Biochemist: A phenylalanine on one helix of our target, a DUF7344 domain-containing protein from Halorussus, sits right where a 79-residue minibinder is modelled to land.

The target sequence is: MSDDDFPEDKGELRGVVENDSSIVDRSPSVTADLNTVFSLLSNEHCRYLLYYLVTKEGEVAEIDDAVKGVSKYKAAGEETDKQVNREKVRIELHHSLLPKLRDAEVIDYDQRHGTIRFTGDSALVEWVDHAQHEEVE

The starting binder is: SAARRRRRESERLLEEYIHLAAYIRKDMANNAGSPGGRKIAILILRFMLRALSAQKDKTPEVRRAMRDLRKFIRELEAQ

Co-folded model of the target and the binder:
């Protein structure tokens, strides 16, 4: 346990808590809407989409590539190597995941051109990275 | 006044945390709690607990919420 990971309340932007463990050297520091964070990260496939999108931060991502990315995370999470149905993933992206992220204002997506841009703030990125560390790494 | 505004902000934060914890509890019960989803819930609940713990003059309501959060976190960790 490190005493300096959360030495102060301090960082209203760095986190309002301290003395957390070495679990993370910092809680996410920018105030995020925790309802949004939980809503997005509690859904397994939504997490996979966000894991992919943060690798494309600042860039435009193709929806077809996002389908592949989500499918790869889903396959890696399966313990039985079950075949991942990419068409079901594509349907879920169009009908559930992308609308959810758009409504949360963490992406801009252009369904006609098949492109996505991640627009989440740094607080969300920190939560996504933290979740990925706990789940995949 | 600044003190009154600060108190109102603290009360709003507490209400938001109570509502979110209740939502998380309902979601975990309905979804049978995937291991990944449970870990996310614990992370958020721990953040909320730490945020409440950082308050200097804790009201009885804050202290009760902290006890409820600790209990909920332990329930999730035991699964």
């Amino acid at each position: 346990m490190s005493d300096d990971d959360f030495p102060e309340d301090k960082g209203e932007l760095r986190g309002v808590v301290e003395n957390d463990s070495s679990i993370v050297d910092r809680s996410p520091s920018v105030t995020a809407d925790l309802n949004t964070v939980f809503s997005l990260l509690s859904n397994e496939h939504c997490r996979y989409l966000l894991y992919y999108l943060v690798t494309k931060e600042g860039e435009v991502a193709e929806i077809d590539d996002a389908v592949k990315g989500v499918s790869k995370y889903k396959a890696a999470g399966e313990e039985t190597d079950k075949q991942v149905n990419r068409e079901k993933v594509r349907i879920e992206l169009h009908h559930s995941l992308l609308p959810k992220l758009r409504d949360a204002e963490v992406i801009d997506y252009d369904q006609r051109h098949g492109t996505i841009r991640f627009t989440g703030d740094s607080a969300l990125v920190e939560w996504v990275d933290h979740a990925q560390h706990e789940e995949v790494e | 006044s600044a003190a009154r505004r600060r108190r109102r902000e603290s009360e709003r934060l507490l209400e938001e945390y109570i509502h979110l914890a209740a939502y998380i509890r309902k979601d975990m019960a309905n979804n049978a709690g995937s291991p990944g989803g449970r870990k996310i819930a614990i992370l958020i609940l721990r953040f909320m607990l730490r945020a409440l713990s950082a308050q200097k003059d804790k009201t009885p309501e804050v202290r009760r919420a902290m006890r409820d959060l600790r209990k909920f976190i332990r329930e999730l960790e035991a699964q």

How do they meet?

Structural biologist: Every structure and every verdict on binding here comes from computation, with no experiment behind it. That phenylalanine is the target's F38, surrounded by L20, Y23, I24, D27 and M28 of binder helix 1. Binder helix 2 lays I40, L43, I44 and F47 across a mostly hydrophobic target surface that includes L34, L41, W127 and A131. Each candidate is made from the current lead, the best design so far, and compared with it.

Biochemist: What does A41I do in binder helix 2?

Structural biologist: Predicted binding is weaker. Alanine only grazes the target's F38, whereas isoleucine rests on its S42. The binder shifts, and its D27, I40 and I44 lose touch with target F38, L41 and V37, respectively. The added bulk probably props the surfaces apart.

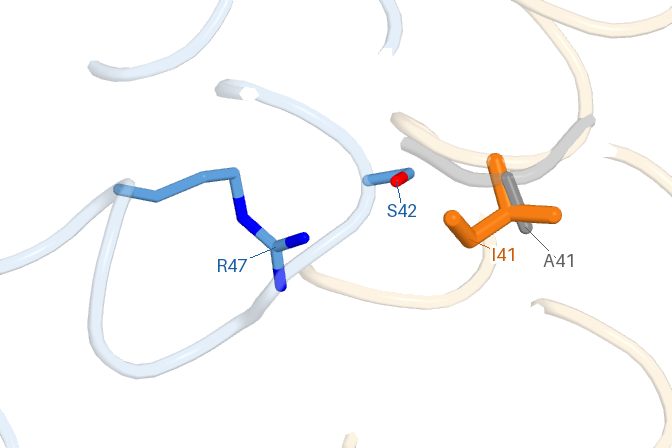
A41I near target S42 and R47, with the old binder overlaid on the new pose, the old side chain gray, the new one orange and target residues blue. Dashes in these pictures mark polar contacts in a single prediction; the discussion ignores those that don't recur across predictions.

Biochemist: And I40T with A41F, in the same helix?

Structural biologist: Predicted affinity falls sharply. Binder I40 originally nestles among target L41, R47 and A131, but this candidate has no reliable placement. A smaller, polar threonine could weaken that packing, or phenylalanine could crowd the site; the effects can't be separated.

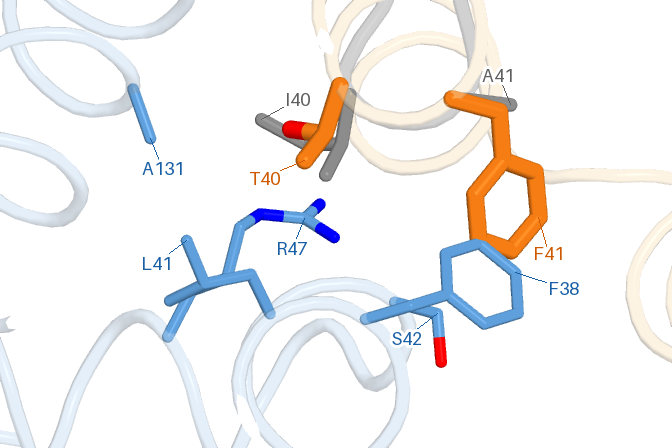
I40T and A41F, overlaid on the earlier pose, with target F38, L41, S42, R47 and A131.

Biochemist: How does F47M fare, further along helix 2?

Structural biologist: It is much less likely to bind, by the model. The phenylalanine lies against target L34 and W127. Methionine keeps W127 but meets F38 instead of L34, with the binder in a different orientation. The ring may help set the starting pose.

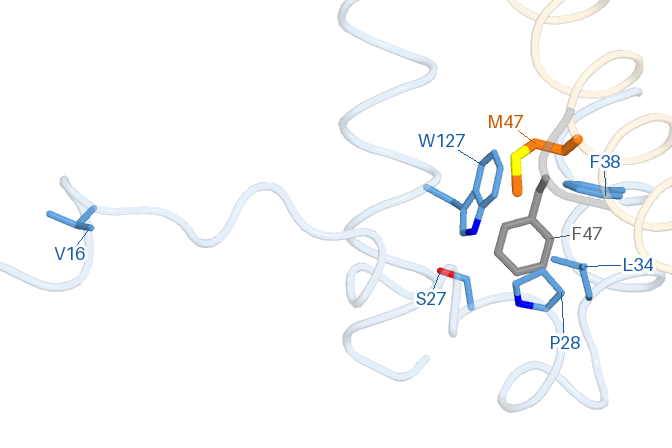
F47M with target residues including L34, F38 and W127.

Biochemist: What about K39N and A54I, both in helix 2?

Structural biologist: Together they make predicted binding far weaker. Binder K39 hydrogen-bonds to the backbone of target E134, while binder A54 has no consistent partner. Asparagine may be too short for that bond, but the model can't place this candidate with confidence, so the cause stays open.

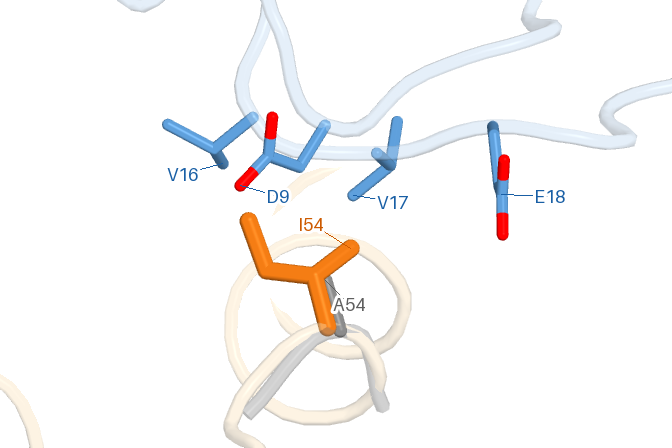
A54I, overlaid on the earlier pose, near target D9, V16, V17 and E18.

Biochemist: In helix 1, what comes of I24F?

Structural biologist: Modelled affinity falls. Isoleucine sits against the target's F38; the new ring meets its S42 instead, and the binder docks differently. Two aromatic rings can pack well, but there may be no room for that here.

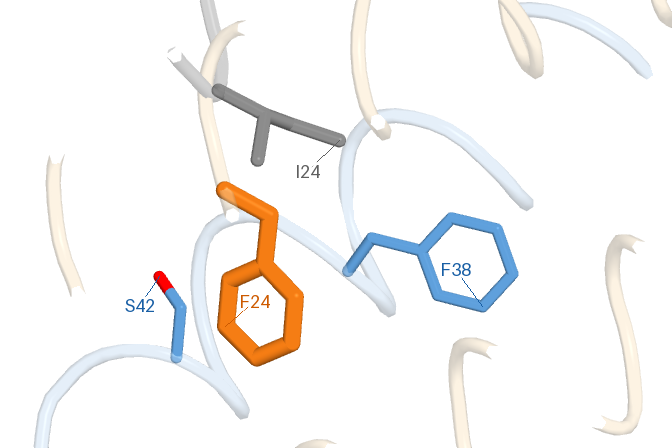
I24F beside target F38 and S42.

Biochemist: Suppose I24M and F47M come together, one on each helix.

Structural biologist: Computed binding is much weaker. Binder M24 still reaches target F38, while binder M47 keeps target W127 and trades L34 for S27 as the pose shifts. F47M alone is very costly, so it could account for this result.

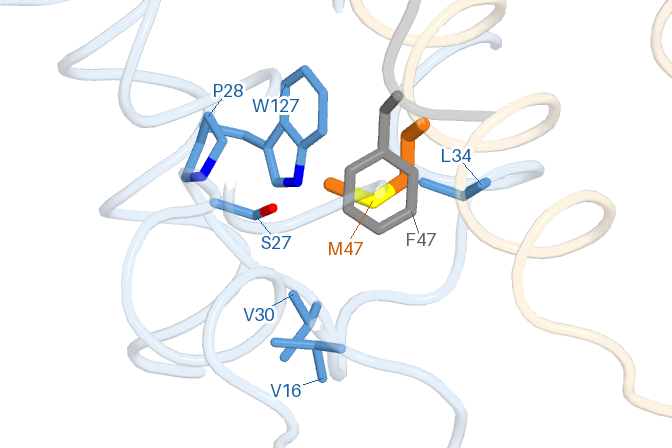
F47M with target residues including S27, L34 and W127.

Biochemist: What happens with G36E plus R46Y in helix 2?

Structural biologist: There is a large fall in predicted affinity. The glycine skims target R47 and E135, and glutamate presses a negative charge against E135, which is probably unfavorable. The shifted binder gains contacts from its previously unengaged position 46 to target P7, and from its R70 to target F6, so new contacts alone don't make a better design.

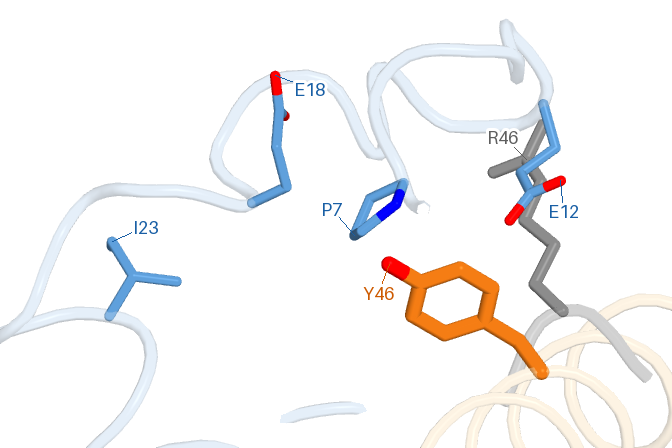
R46Y near target P7, E12, E18 and I23.

Biochemist: And R50W, also in helix 2?

Structural biologist: By the model, that candidate is far less likely to bind. Arginine leans on target V17 and forms a salt bridge with D20. Tryptophan can't pair charges and only brushes target D20 and I23. The binder also moves, separating its I44 from target V37 and its M48 from target L34.

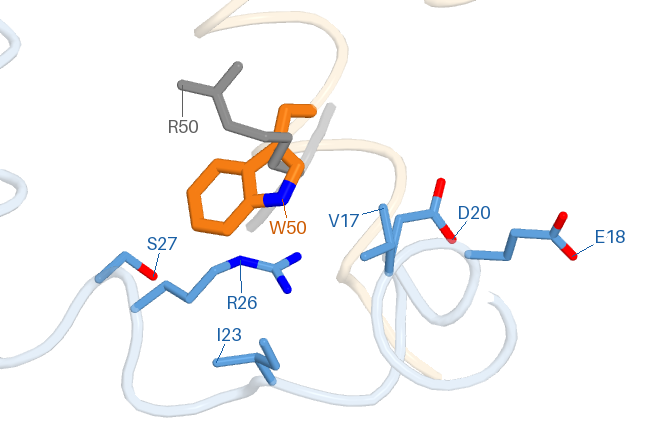
R50W with target residues including V17, D20 and I23.

Biochemist: Back in helix 1, how about I24W?

Structural biologist: Predicted binding weakens greatly. As with phenylalanine, the side chain leaves target F38 for S42 in a different pose. The larger ring costs more, which suggests a size limit.

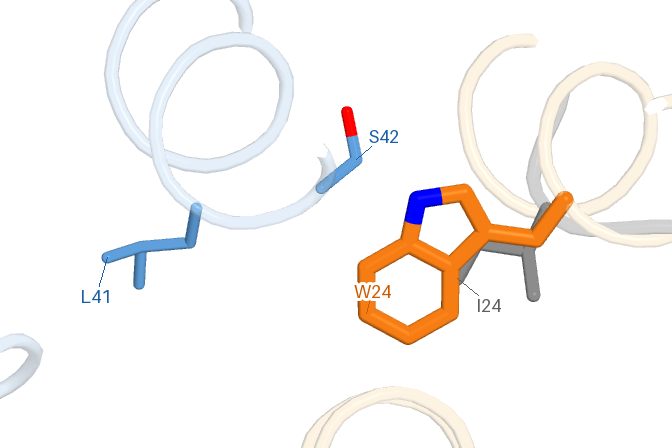
I24W near target L41 and S42, with the old binder overlaid on the new pose.

Biochemist: What if L20M in helix 1 accompanies G36E in helix 2?

Structural biologist: Expected affinity falls. Binder L20 touches target L34, N35 and F38; in a rearranged complex, methionine meets L34, V37 and W127. Binder E36 now lies against target N43 and E44, hydrogen-bonding to the E44 backbone but again sitting near a like charge. Either edit could be responsible.

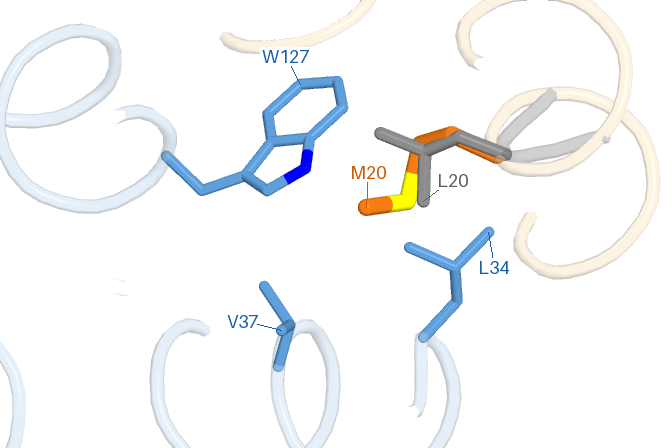
L20M with target L34, V37 and W127, the old binder superimposed on the new pose.

Biochemist: What does I44V do in helix 2?

Structural biologist: Predicted affinity rises, and this becomes the current lead. Isoleucine contacts target V37, F38 and W127, while valine keeps only W127 in a shifted pose. Those contacts don't explain the gain, though a shorter side chain might let the helix settle more comfortably.

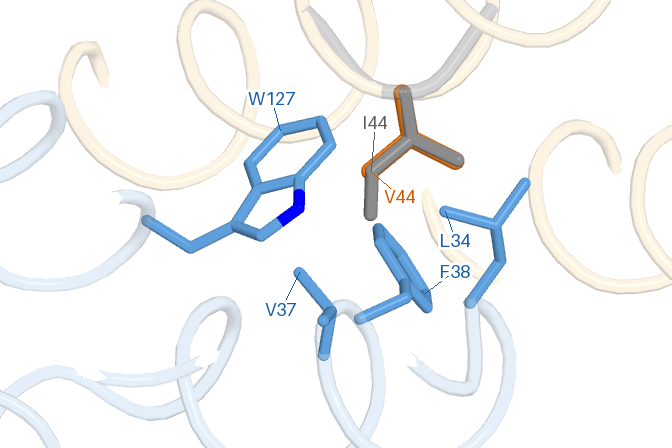
I44V with target L34, V37, F38 and W127, the old binder superimposed on the new pose.

Biochemist: With V44 in place, what about K39I in that helix?

Structural biologist: This candidate is more likely to bind, by the model, so the current lead now carries I44V and K39I. Lysine by this stage only grazes target E134, and so does isoleucine. The benefit may be indirect, since the pose adjusts and binder I40 gains contact with target F38.

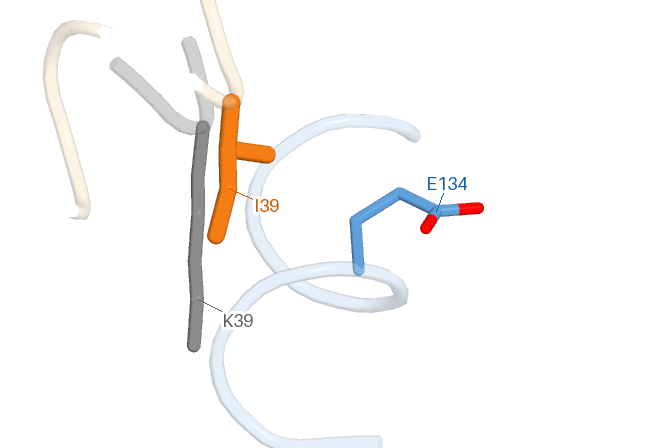
K39I beside target E134.

Biochemist: How do Y17I in helix 1 and L43R in helix 2 fare together?

Structural biologist: Modelled binding is far weaker. Tyrosine rests on target L34, whereas isoleucine hardly reaches even T31. Leucine lies against target H130 and E134; arginine meets W127, hydrogen-bonds to H130 and forms a salt bridge with E134. Binder I39 gains target E134, but binder I40 loses target R47. The lost packing may outweigh the new polar bonds, though neither edit is isolated.

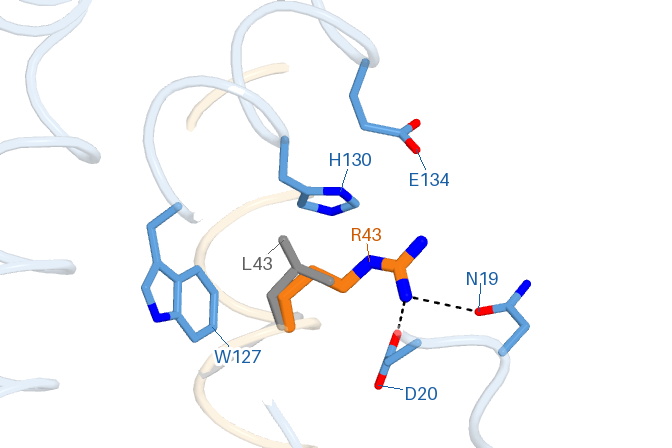
L43R near target W127, H130 and E134, with the old binder overlaid on the new pose.

Biochemist: And L20Y in helix 1?

Structural biologist: Computed affinity drops steeply. In the current lead, leucine fits against target L34 and N35. With tyrosine, no dependable pose emerges, perhaps because the ring is too bulky.

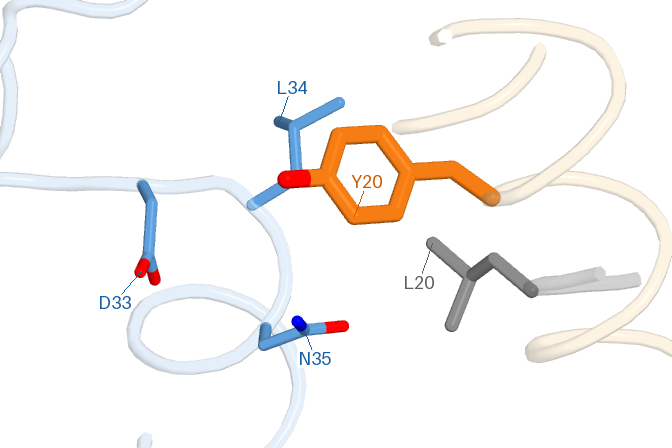
L20Y near target D33, L34 and N35.

Biochemist: What about L20I at the same position?

Structural biologist: It too is much less likely to bind, by the model. The pose shifts, yet isoleucine still touches target L34 and N35, so the contacts offer no explanation. Branching closer to the backbone may fit less well, suggesting that shape matters as well as size.

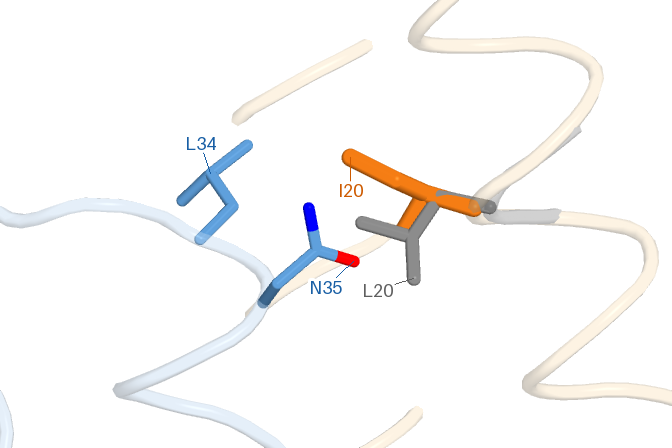
L20I with target L34 and N35, the old binder superimposed on the new pose.

Biochemist: In helix 2, what follows from V44W?

Structural biologist: Predicted binding is much weaker. Valine tucks against target W127, while the tryptophan candidate can't be placed reliably. With valine also preferred to isoleucine, space here looks tight.

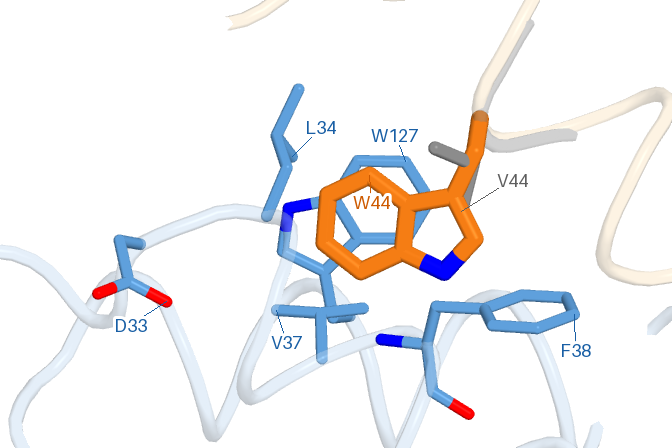
V44W, overlaid on the earlier pose, near target L34, V37, F38 and W127.

Biochemist: What do L43M and F47E do together in that helix?

Structural biologist: Predicted binding is stronger, and both edits join the current lead. Leucine touches target H130 and E134, whereas methionine lies along W127, H130 and A131. Glutamate keeps the phenylalanine's target partners, L34 and W127, presumably through its methylene groups. The pose shifts, bringing binder I39 against target E134. Flexible methionine may follow this surface better, but neither edit can take the credit alone.

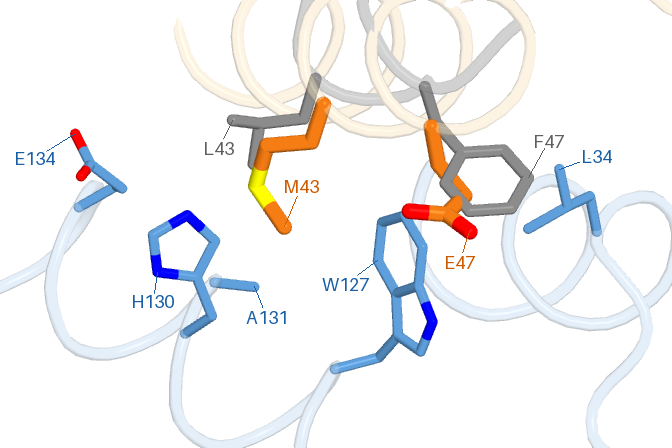
L43M and F47E with target L34, W127, H130, A131 and E134.

Biochemist: Which design comes out best overall?

Structural biologist: The one carrying K39I, L43M, I44V and F47E. Its predicted binding is far stronger than the starting binder's, and its interface is modelled with confidence.

Its sequence is: SAARRRRRESERLLEEYIHLAAYIRKDMANNAGSPGGRIIAIMVLREMLRALSAQKDKTPEVRRAMRDLRKFIRELEAQ

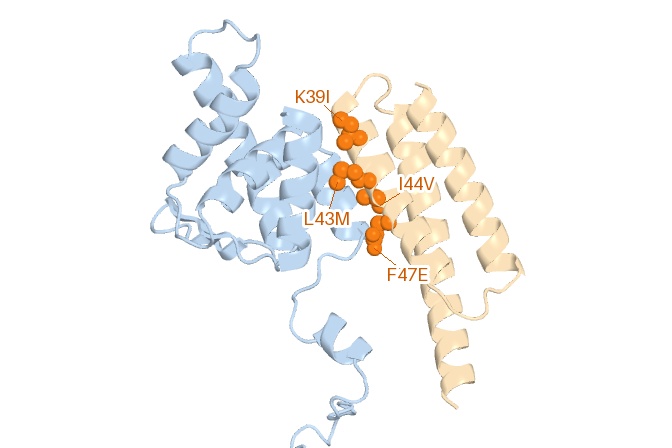
The whole final complex, with the target pale blue, the binder pale orange and side chains that differ from the start as orange spheres.

Biochemist: So what does this target want from a binder?

Structural biologist: The predictions favor closely fitted, mostly nonpolar packing around the target's L34, F38 and W127. On binder helix 1, that means Y17 against target L34, leucine specifically at position 20 against target L34 and N35, and a moderately sized I24 joining Y23 and D27 around target F38.

On binder helix 2, they favor isoleucine at 39 beside target E134, isoleucine at 40 among target F38, L41, R47 and A131, a small alanine at 41, and a compact valine at 44, which in the final pose touches target L34, F38 and W127. Binder M43 and E47 are favored as a pair beside target W127. Position 47 need not be aromatic in that setting, but reaching target L34 may matter, since both M47 candidates lose that contact.

The predictions disfavor large rings at binder positions 20, 24 and 44, and extra bulk at 41. Glutamate at 36, near the target's acidic residues, is suspect, though it appears only alongside other edits. Tryptophan at 50 is disfavored in the starting binder, although the salt bridge it removes is absent from the final interface too.